Fitting a minibinder to the helical face of a CZB domain

A strip of leucine, isoleucine and valine side chains bordered by charged residues poses a double problem for a binder. It must cover the nonpolar surface closely while leaving each nearby charge either a polar partner or access to water. This was the site presented to a 90-residue minibinder by the helices of a CZB domain-containing protein from Campylobacter sputorum.

The target sequence, possibly a single domain of that protein, was: MEIMYKIFITLVKLDHVLFKVGGYGEILSENLNQLSDHLHCRLGKWACTNGKENFGDTKAFRKIETPHKMVHELINKSIKDFSNSENKSQIINNFKEAEKHTIELFNIFDEMLEEKNSKK

The starting binder was: SEEEEEEYARRLDRIMDELLAEILEELFDIFEEEEDEEEAEENADLLAQMMVERFRTASERARAQRILERLAREGRLRGFLERYRRLANQ

All structures and binding outcomes here were predictions, with no experimental measurements behind them. Each mutant was made from the best design so far, called the template, and compared with it.

With p.Tyr8Lys in place, the target was predicted to be engaged less well than by the template. In the binder's first helix, Tyr8 had rested against target Ile92, Phe95 and Lys96 and formed a hydrogen bond to Glu99. The mutant could not be placed reliably, but a flexible lysine probably made a poor substitute for the broad ring, even with an acid nearby.

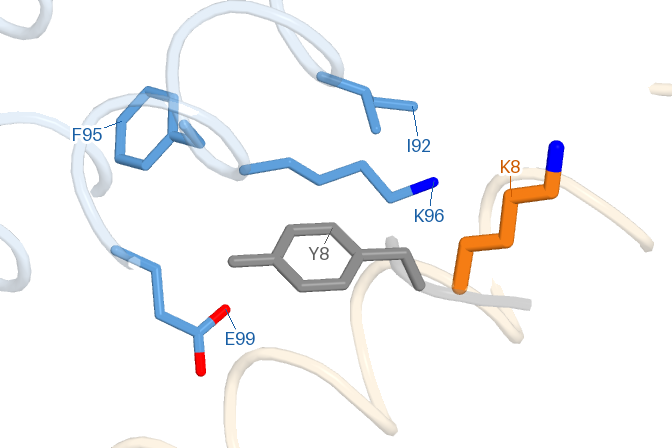
The p.Tyr8Lys mutant laid onto the template's pose, with the old side chain gray, the new one orange, and target Ile92, Phe95, Lys96 and Glu99 blue. These views use one predicted model apiece and draw its polar contacts as dashes; the text goes by what most predictions agree on, which may be fewer bonds.

Swapped into the template together, p.Arg54Leu and p.Phe55Ala severely impaired predicted binding. Arg54, in the binder's second helix, had touched target Leu11 and Arg42 and formed a salt bridge with Asp15, while Phe55, in the following loop, had covered target Leu14 and Leu18. No dependable pose emerged. Losing either the charge pair or the ring could have hurt, and their shares could not be separated.

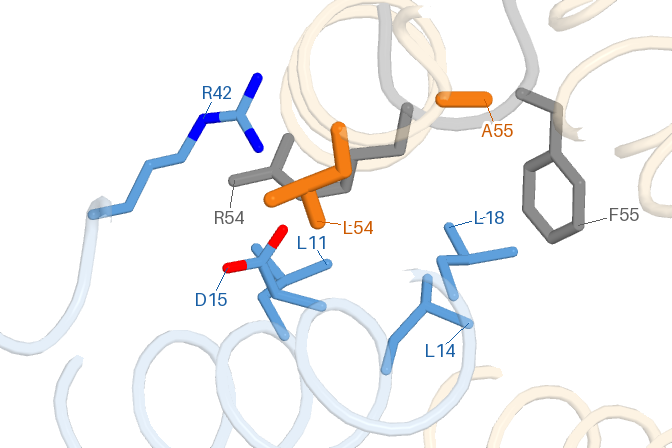
The p.Arg54Leu and p.Phe55Ala edits with target Leu11, Leu14, Asp15, Leu18 and Arg42.

Within the binder's first helix, p.Glu4Ile decreased the computed affinity. Neither side chain made a steady contact with the target. Elsewhere, binder Tyr8 lost its hydrogen bond to target Glu99, although the backbone of binder Ala9 gained one to target Tyr24 and binder Ile23 reached target Val17. These mixed, indirect changes did not clearly explain the decline.

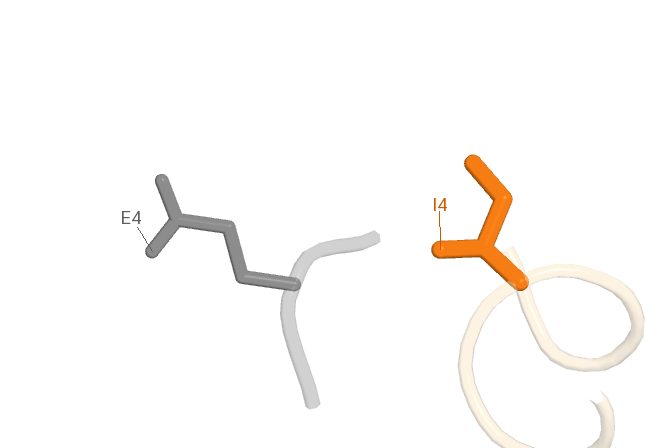
The p.Glu4Ile edit, with the template laid onto the new pose and no target residue near enough to draw.

The modelled effect of p.Met50Trp on binding, judged against the template, was a reduction. Met50, in the binder's second helix, had lain against target Ile7 and Leu11, and the mutant's placement was uncertain. Methionine can bend around branched side chains, whereas the large, rigid indole may not have fitted between them.

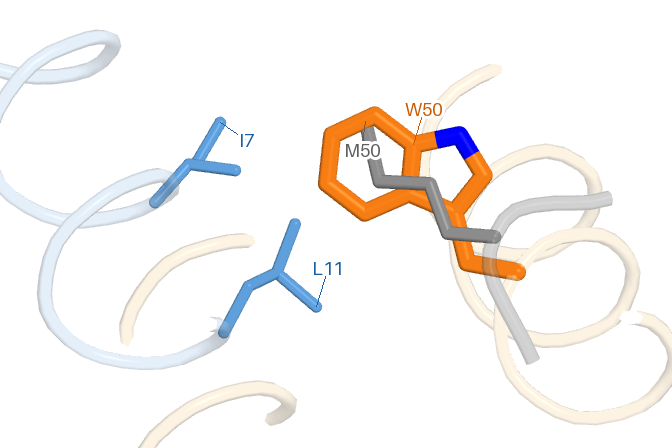
The p.Met50Trp edit beside target Ile7 and Leu11.

With p.Met16Phe and p.Phe55Leu in place, the target was expected to be engaged about as well as by the template. In the first helix, binder position 16 kept target Val17 and traded Val21 for Leu18, while position 55 kept target Leu18 but released Leu14. Binder Leu46, Leu47 and Arg54 gained packing against target Met4, Leu11 and Asp15, respectively, and binder Phe31 left target Ile7. Gains and losses apparently balanced, and the template was retained.

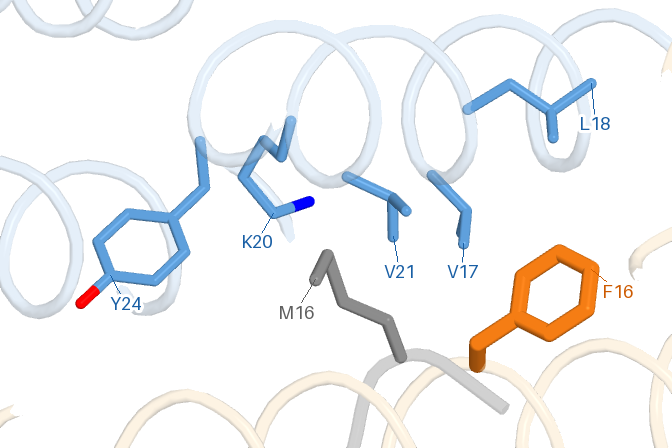
The p.Met16Phe edit with target Val17, Leu18, Lys20, Val21 and Tyr24.

Introduced into the template, p.Leu27Phe greatly impaired computed binding. Leu27, in the binder's first helix, had nestled against target Thr10 and Leu11, and no trustworthy arrangement was found for the mutant. Since both side chains are nonpolar, the likely difficulty was fitting a wider, flat ring into a space suited to leucine.

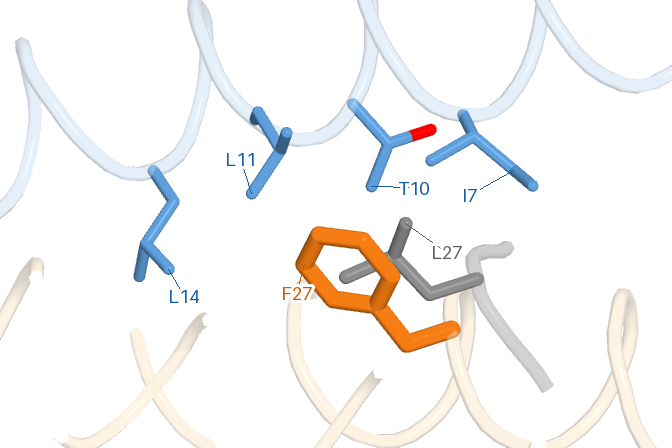
The p.Leu27Phe edit among target Ile7, Thr10, Leu11 and Leu14.

In the binder's third helix, p.Ser59Glu lowered the predicted affinity. Serine had made no lasting target contact, and glutamate only grazed target Val21 and Gly25. Binder Glu60 gained contact with target Leu18, but the hydrogen bond from binder Tyr8 to target Glu99 disappeared. Bringing acids toward nonpolar surface may have cost them hydration without supplying a partner.

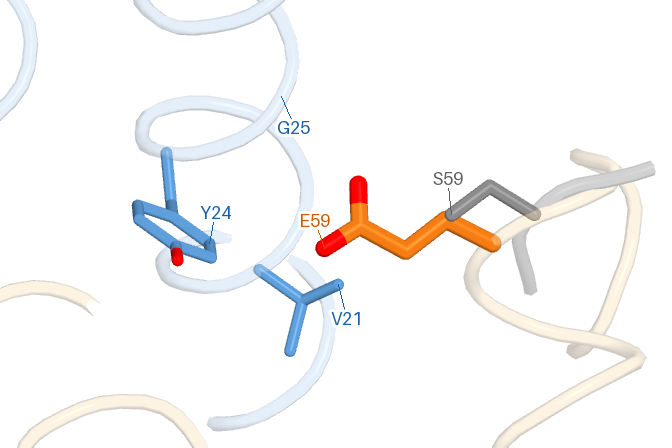
The p.Ser59Glu edit near target Val21, Tyr24 and Gly25.

Judged against the template, the joint effect of p.Ala9Arg and p.Met50Asp was a large reduction in predicted binding. Binder Ala9, in the first helix, had just brushed target Tyr24, and binder Met50 had covered target Ile7 and Leu11. The new contacts could not be assigned. Arginine may have crowded its site, or aspartate may have put a charge against hydrocarbon, but neither edit was tested alone.

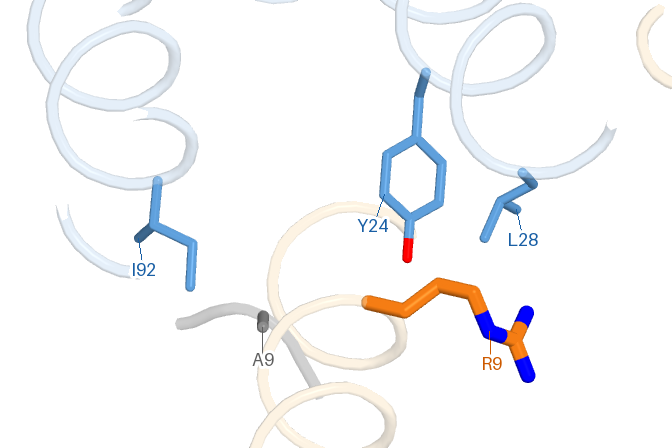
The p.Ala9Arg edit, with the mutant laid onto the template's pose, beside target Tyr24, Leu28 and Ile92.

With p.Met16Phe and p.Leu27Asp in place, modelled engagement of the target was far worse than with the template. Binder Met16 had contacted target Val17 and Val21, and binder Leu27 had contacted target Thr10 and Leu11. The mutant had no reliable pose. Because Phe16 had been tolerated in another pairing, suspicion fell on burying an aspartate at position 27, though this remained an inference.

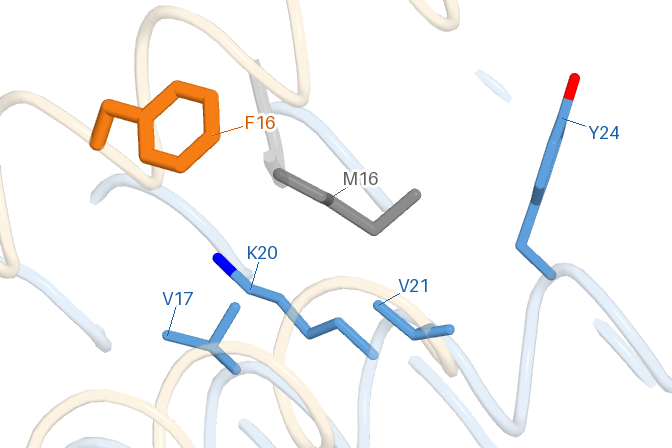
The p.Met16Phe edit, with the mutant laid onto the template's pose, beside target Val17, Lys20, Val21 and Tyr24.

Swapped into the template, p.Ile23Asn sharply weakened predicted binding. From the binder's first helix, Ile23 had packed against target Thr10, Lys13 and Leu14, whereas the mutant's binding geometry was unresolved. Asparagine is not much smaller, but its amide needs hydrogen bonds, which the carbon-rich parts of those side chains probably could not offer.

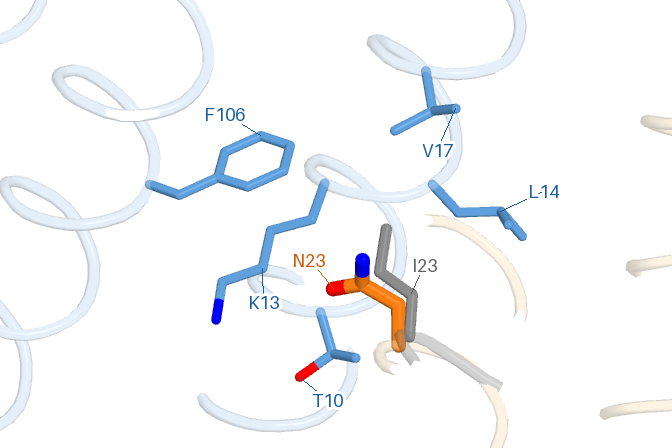
The p.Ile23Asn mutant laid onto the template's pose, with target Thr10, Lys13, Leu14, Val17 and Phe106.

Within the same helix, p.Glu26Tyr greatly decreased the expected affinity. Binder Glu26 had formed a salt bridge with target Lys13, and the mutant yielded no convincing complex. A neutral ring cannot reproduce that charge pairing, and its bulk may have added to the cost.

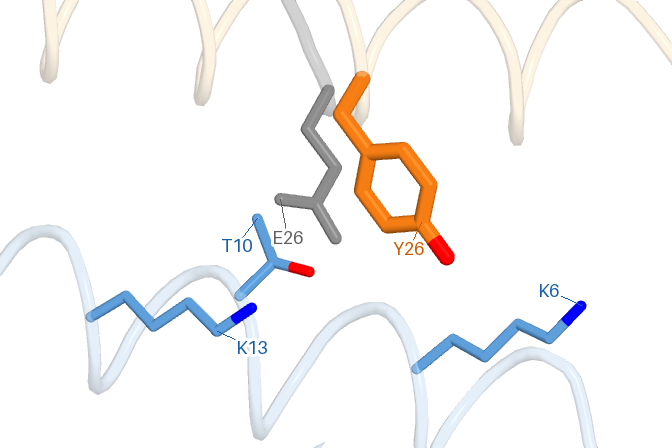
The p.Glu26Tyr edit with target Lys6, Thr10 and Lys13.

The computed effect of p.Phe31Tyr, relative to the template, was a reduction in binding. Phe31, late in the binder's first helix, had leaned on target Ile7, but tyrosine held no steady target contact. The added hydroxyl was perhaps awkward to accommodate in these nonpolar surroundings.

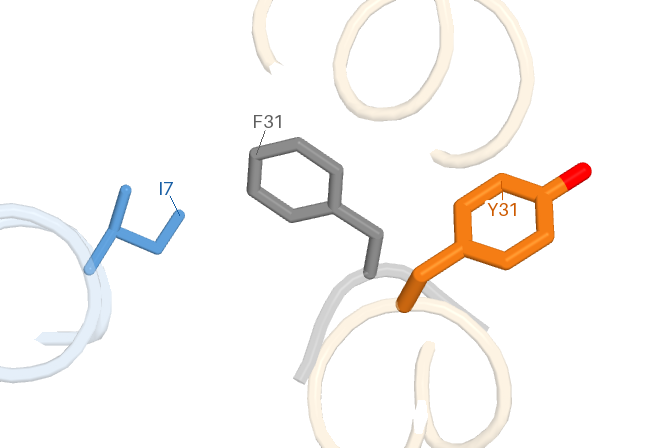
The p.Phe31Tyr edit beside target Ile7.

With p.Met16Gly and p.Leu20Ile in place, the target was predicted to be engaged better than by the template. Binder Met16 had packed against target Val17 and Val21, which glycine only skimmed. One helical turn along, binder Ile20 kept leucine's contacts with target Leu14 and Val17 but not Leu18, and binder Glu5 lost touch with target Ile92. Lost contacts alone did not explain a gain, although less bulk may have let the helices settle together more comfortably. Neither edit could be credited separately, and both passed into the new template.

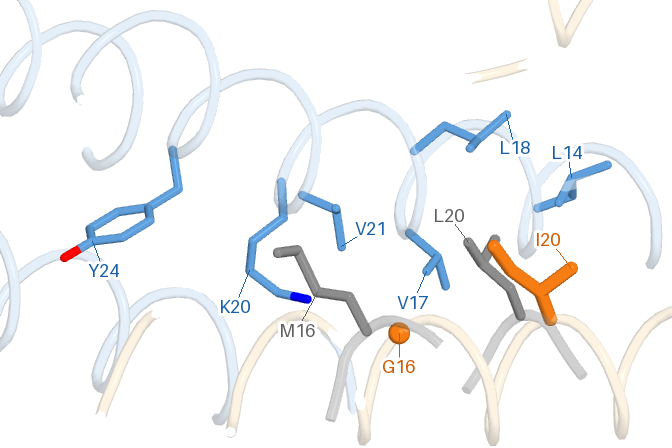
The p.Leu20Ile and p.Met16Gly edits with target Leu14, Val17, Leu18, Lys20, Val21 and Tyr24.

Swapped into this template, p.Leu19Gln boosted modelled binding. In the binder's first helix, glutamine preserved leucine's contact with target Val17 and added a hydrogen bond to target Lys20. Binder Leu12 also gained contact with that lysine, while binder Glu4 lost one with target Ile92. Glutamine plausibly suited this boundary because its methylene groups could lie on valine while its amide met the charged amine. The edit was carried forward.

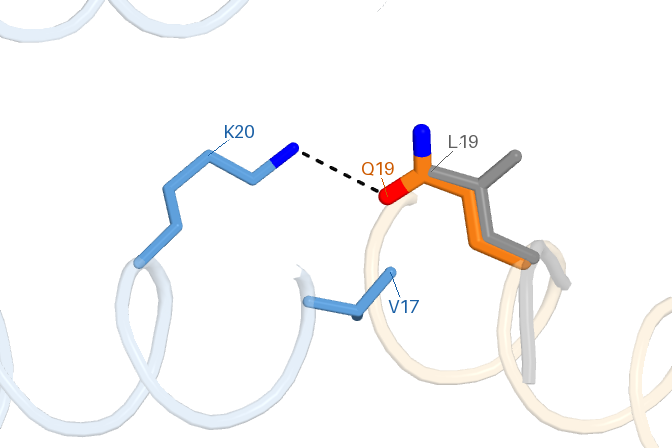
The p.Leu19Gln edit with target Val17 and Lys20.

At the same binder position, p.Gln19Trp decreased the predicted affinity. Tryptophan still touched target Val17 and also reached Phe106, but the hydrogen bond to target Lys20 was gone. As glutamine had outperformed both leucine and tryptophan, a polar partner for the lysine seemed worth more than extra nonpolar coverage. The template kept Gln19.

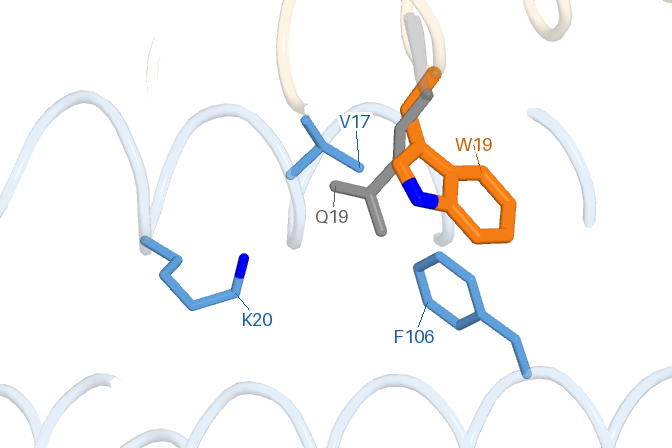
The p.Gln19Trp edit with target Val17, Lys20 and Phe106.

The predicted effect of p.Phe31Leu on binding, judged against the template, was an improvement. Leucine made only glancing contact with target Ile7, where phenylalanine had packed. However, binder Leu46 and Leu47 now met target Met4 and Leu11, respectively, and binder Arg54 gained packing on target Asp15 while losing it on Leu14. A smaller side chain may have let the second helix approach, which would also fit the poorer result with tyrosine. This edit joined the template.

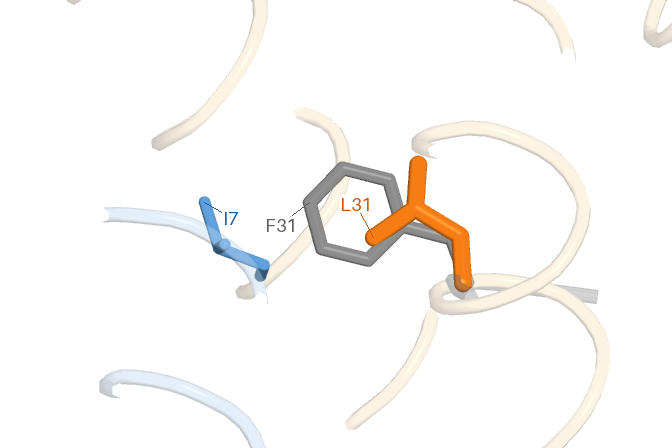
The p.Phe31Leu edit beside target Ile7.

With p.Arg54Glu in place, the target was expected to be engaged less well than by the template. Binder Arg54 had packed against target Leu11, Asp15 and Arg42, pairing with the aspartate despite the nearby positive charge. Glutamate reversed the arrangement, bridging to target Arg42 while lying near Asp15, and its packing moved to target Leu14. Binder Leu47 also lost target Leu11. One salt bridge apparently could not replace the other along with its surrounding packing, so the edit was dropped.

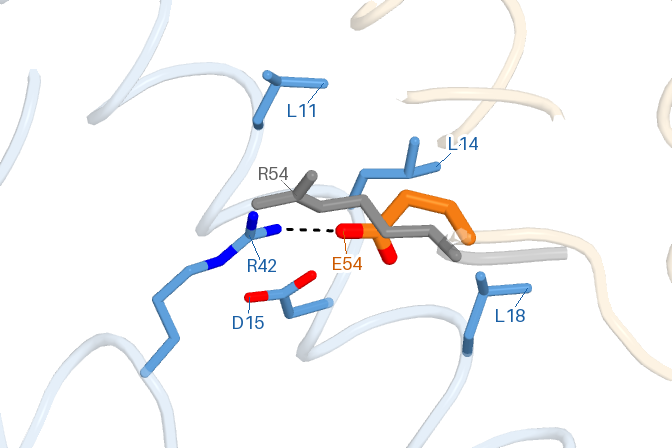
The p.Arg54Glu edit with target Leu11, Leu14, Asp15, Leu18 and Arg42.

The best design overall carried p.Met16Gly, p.Leu19Gln, p.Leu20Ile and p.Phe31Leu. It was predicted to bind far better than the starting binder, and its interface was modelled with confidence.

Its sequence was: SEEEEEEYARRLDRIGDEQIAEILEELFDILEEEEDEEEAEENADLLAQMMVERFRTASERARAQRILERLAREGRLRGFLERYRRLANQ

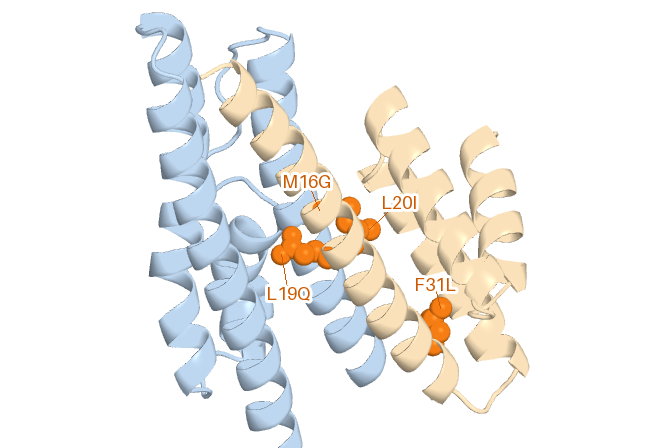
The whole final complex, with the target pale blue, the binder pale orange and the side chains that differ from the start as orange spheres.

For this target, the predictions favored a long helix laying aliphatic side chains along the nonpolar strip, with binder Ile20, Ile23, Leu27 and Ile30 spanning the surface from target Val17 to Ile3. Binder Leu46, Leu47, Met50 and Phe55 covered the adjoining target Met4, Leu11, Leu14 and Leu18. At one end, binder Tyr8 supplied a ring for the patch around target Phe95 and a hydrogen bond to Glu99. Along the edges, the favored polar partners were binder Gln19 for target Lys20, binder Glu26 for target Lys13 and binder Arg54 for target Asp15.

The predictions also favored modest size in the binder, with leucine at position 31 and glycine at 16 when paired with isoleucine at 20. They argued against large rings at positions 19, 26, 27 and 50, a polar residue at 23, an acid at 54 or 59, isoleucine at 4 and, less certainly, aspartate at 27 or 50. Close nonpolar fit bordered by matched polar partners generally fared better than added bulk.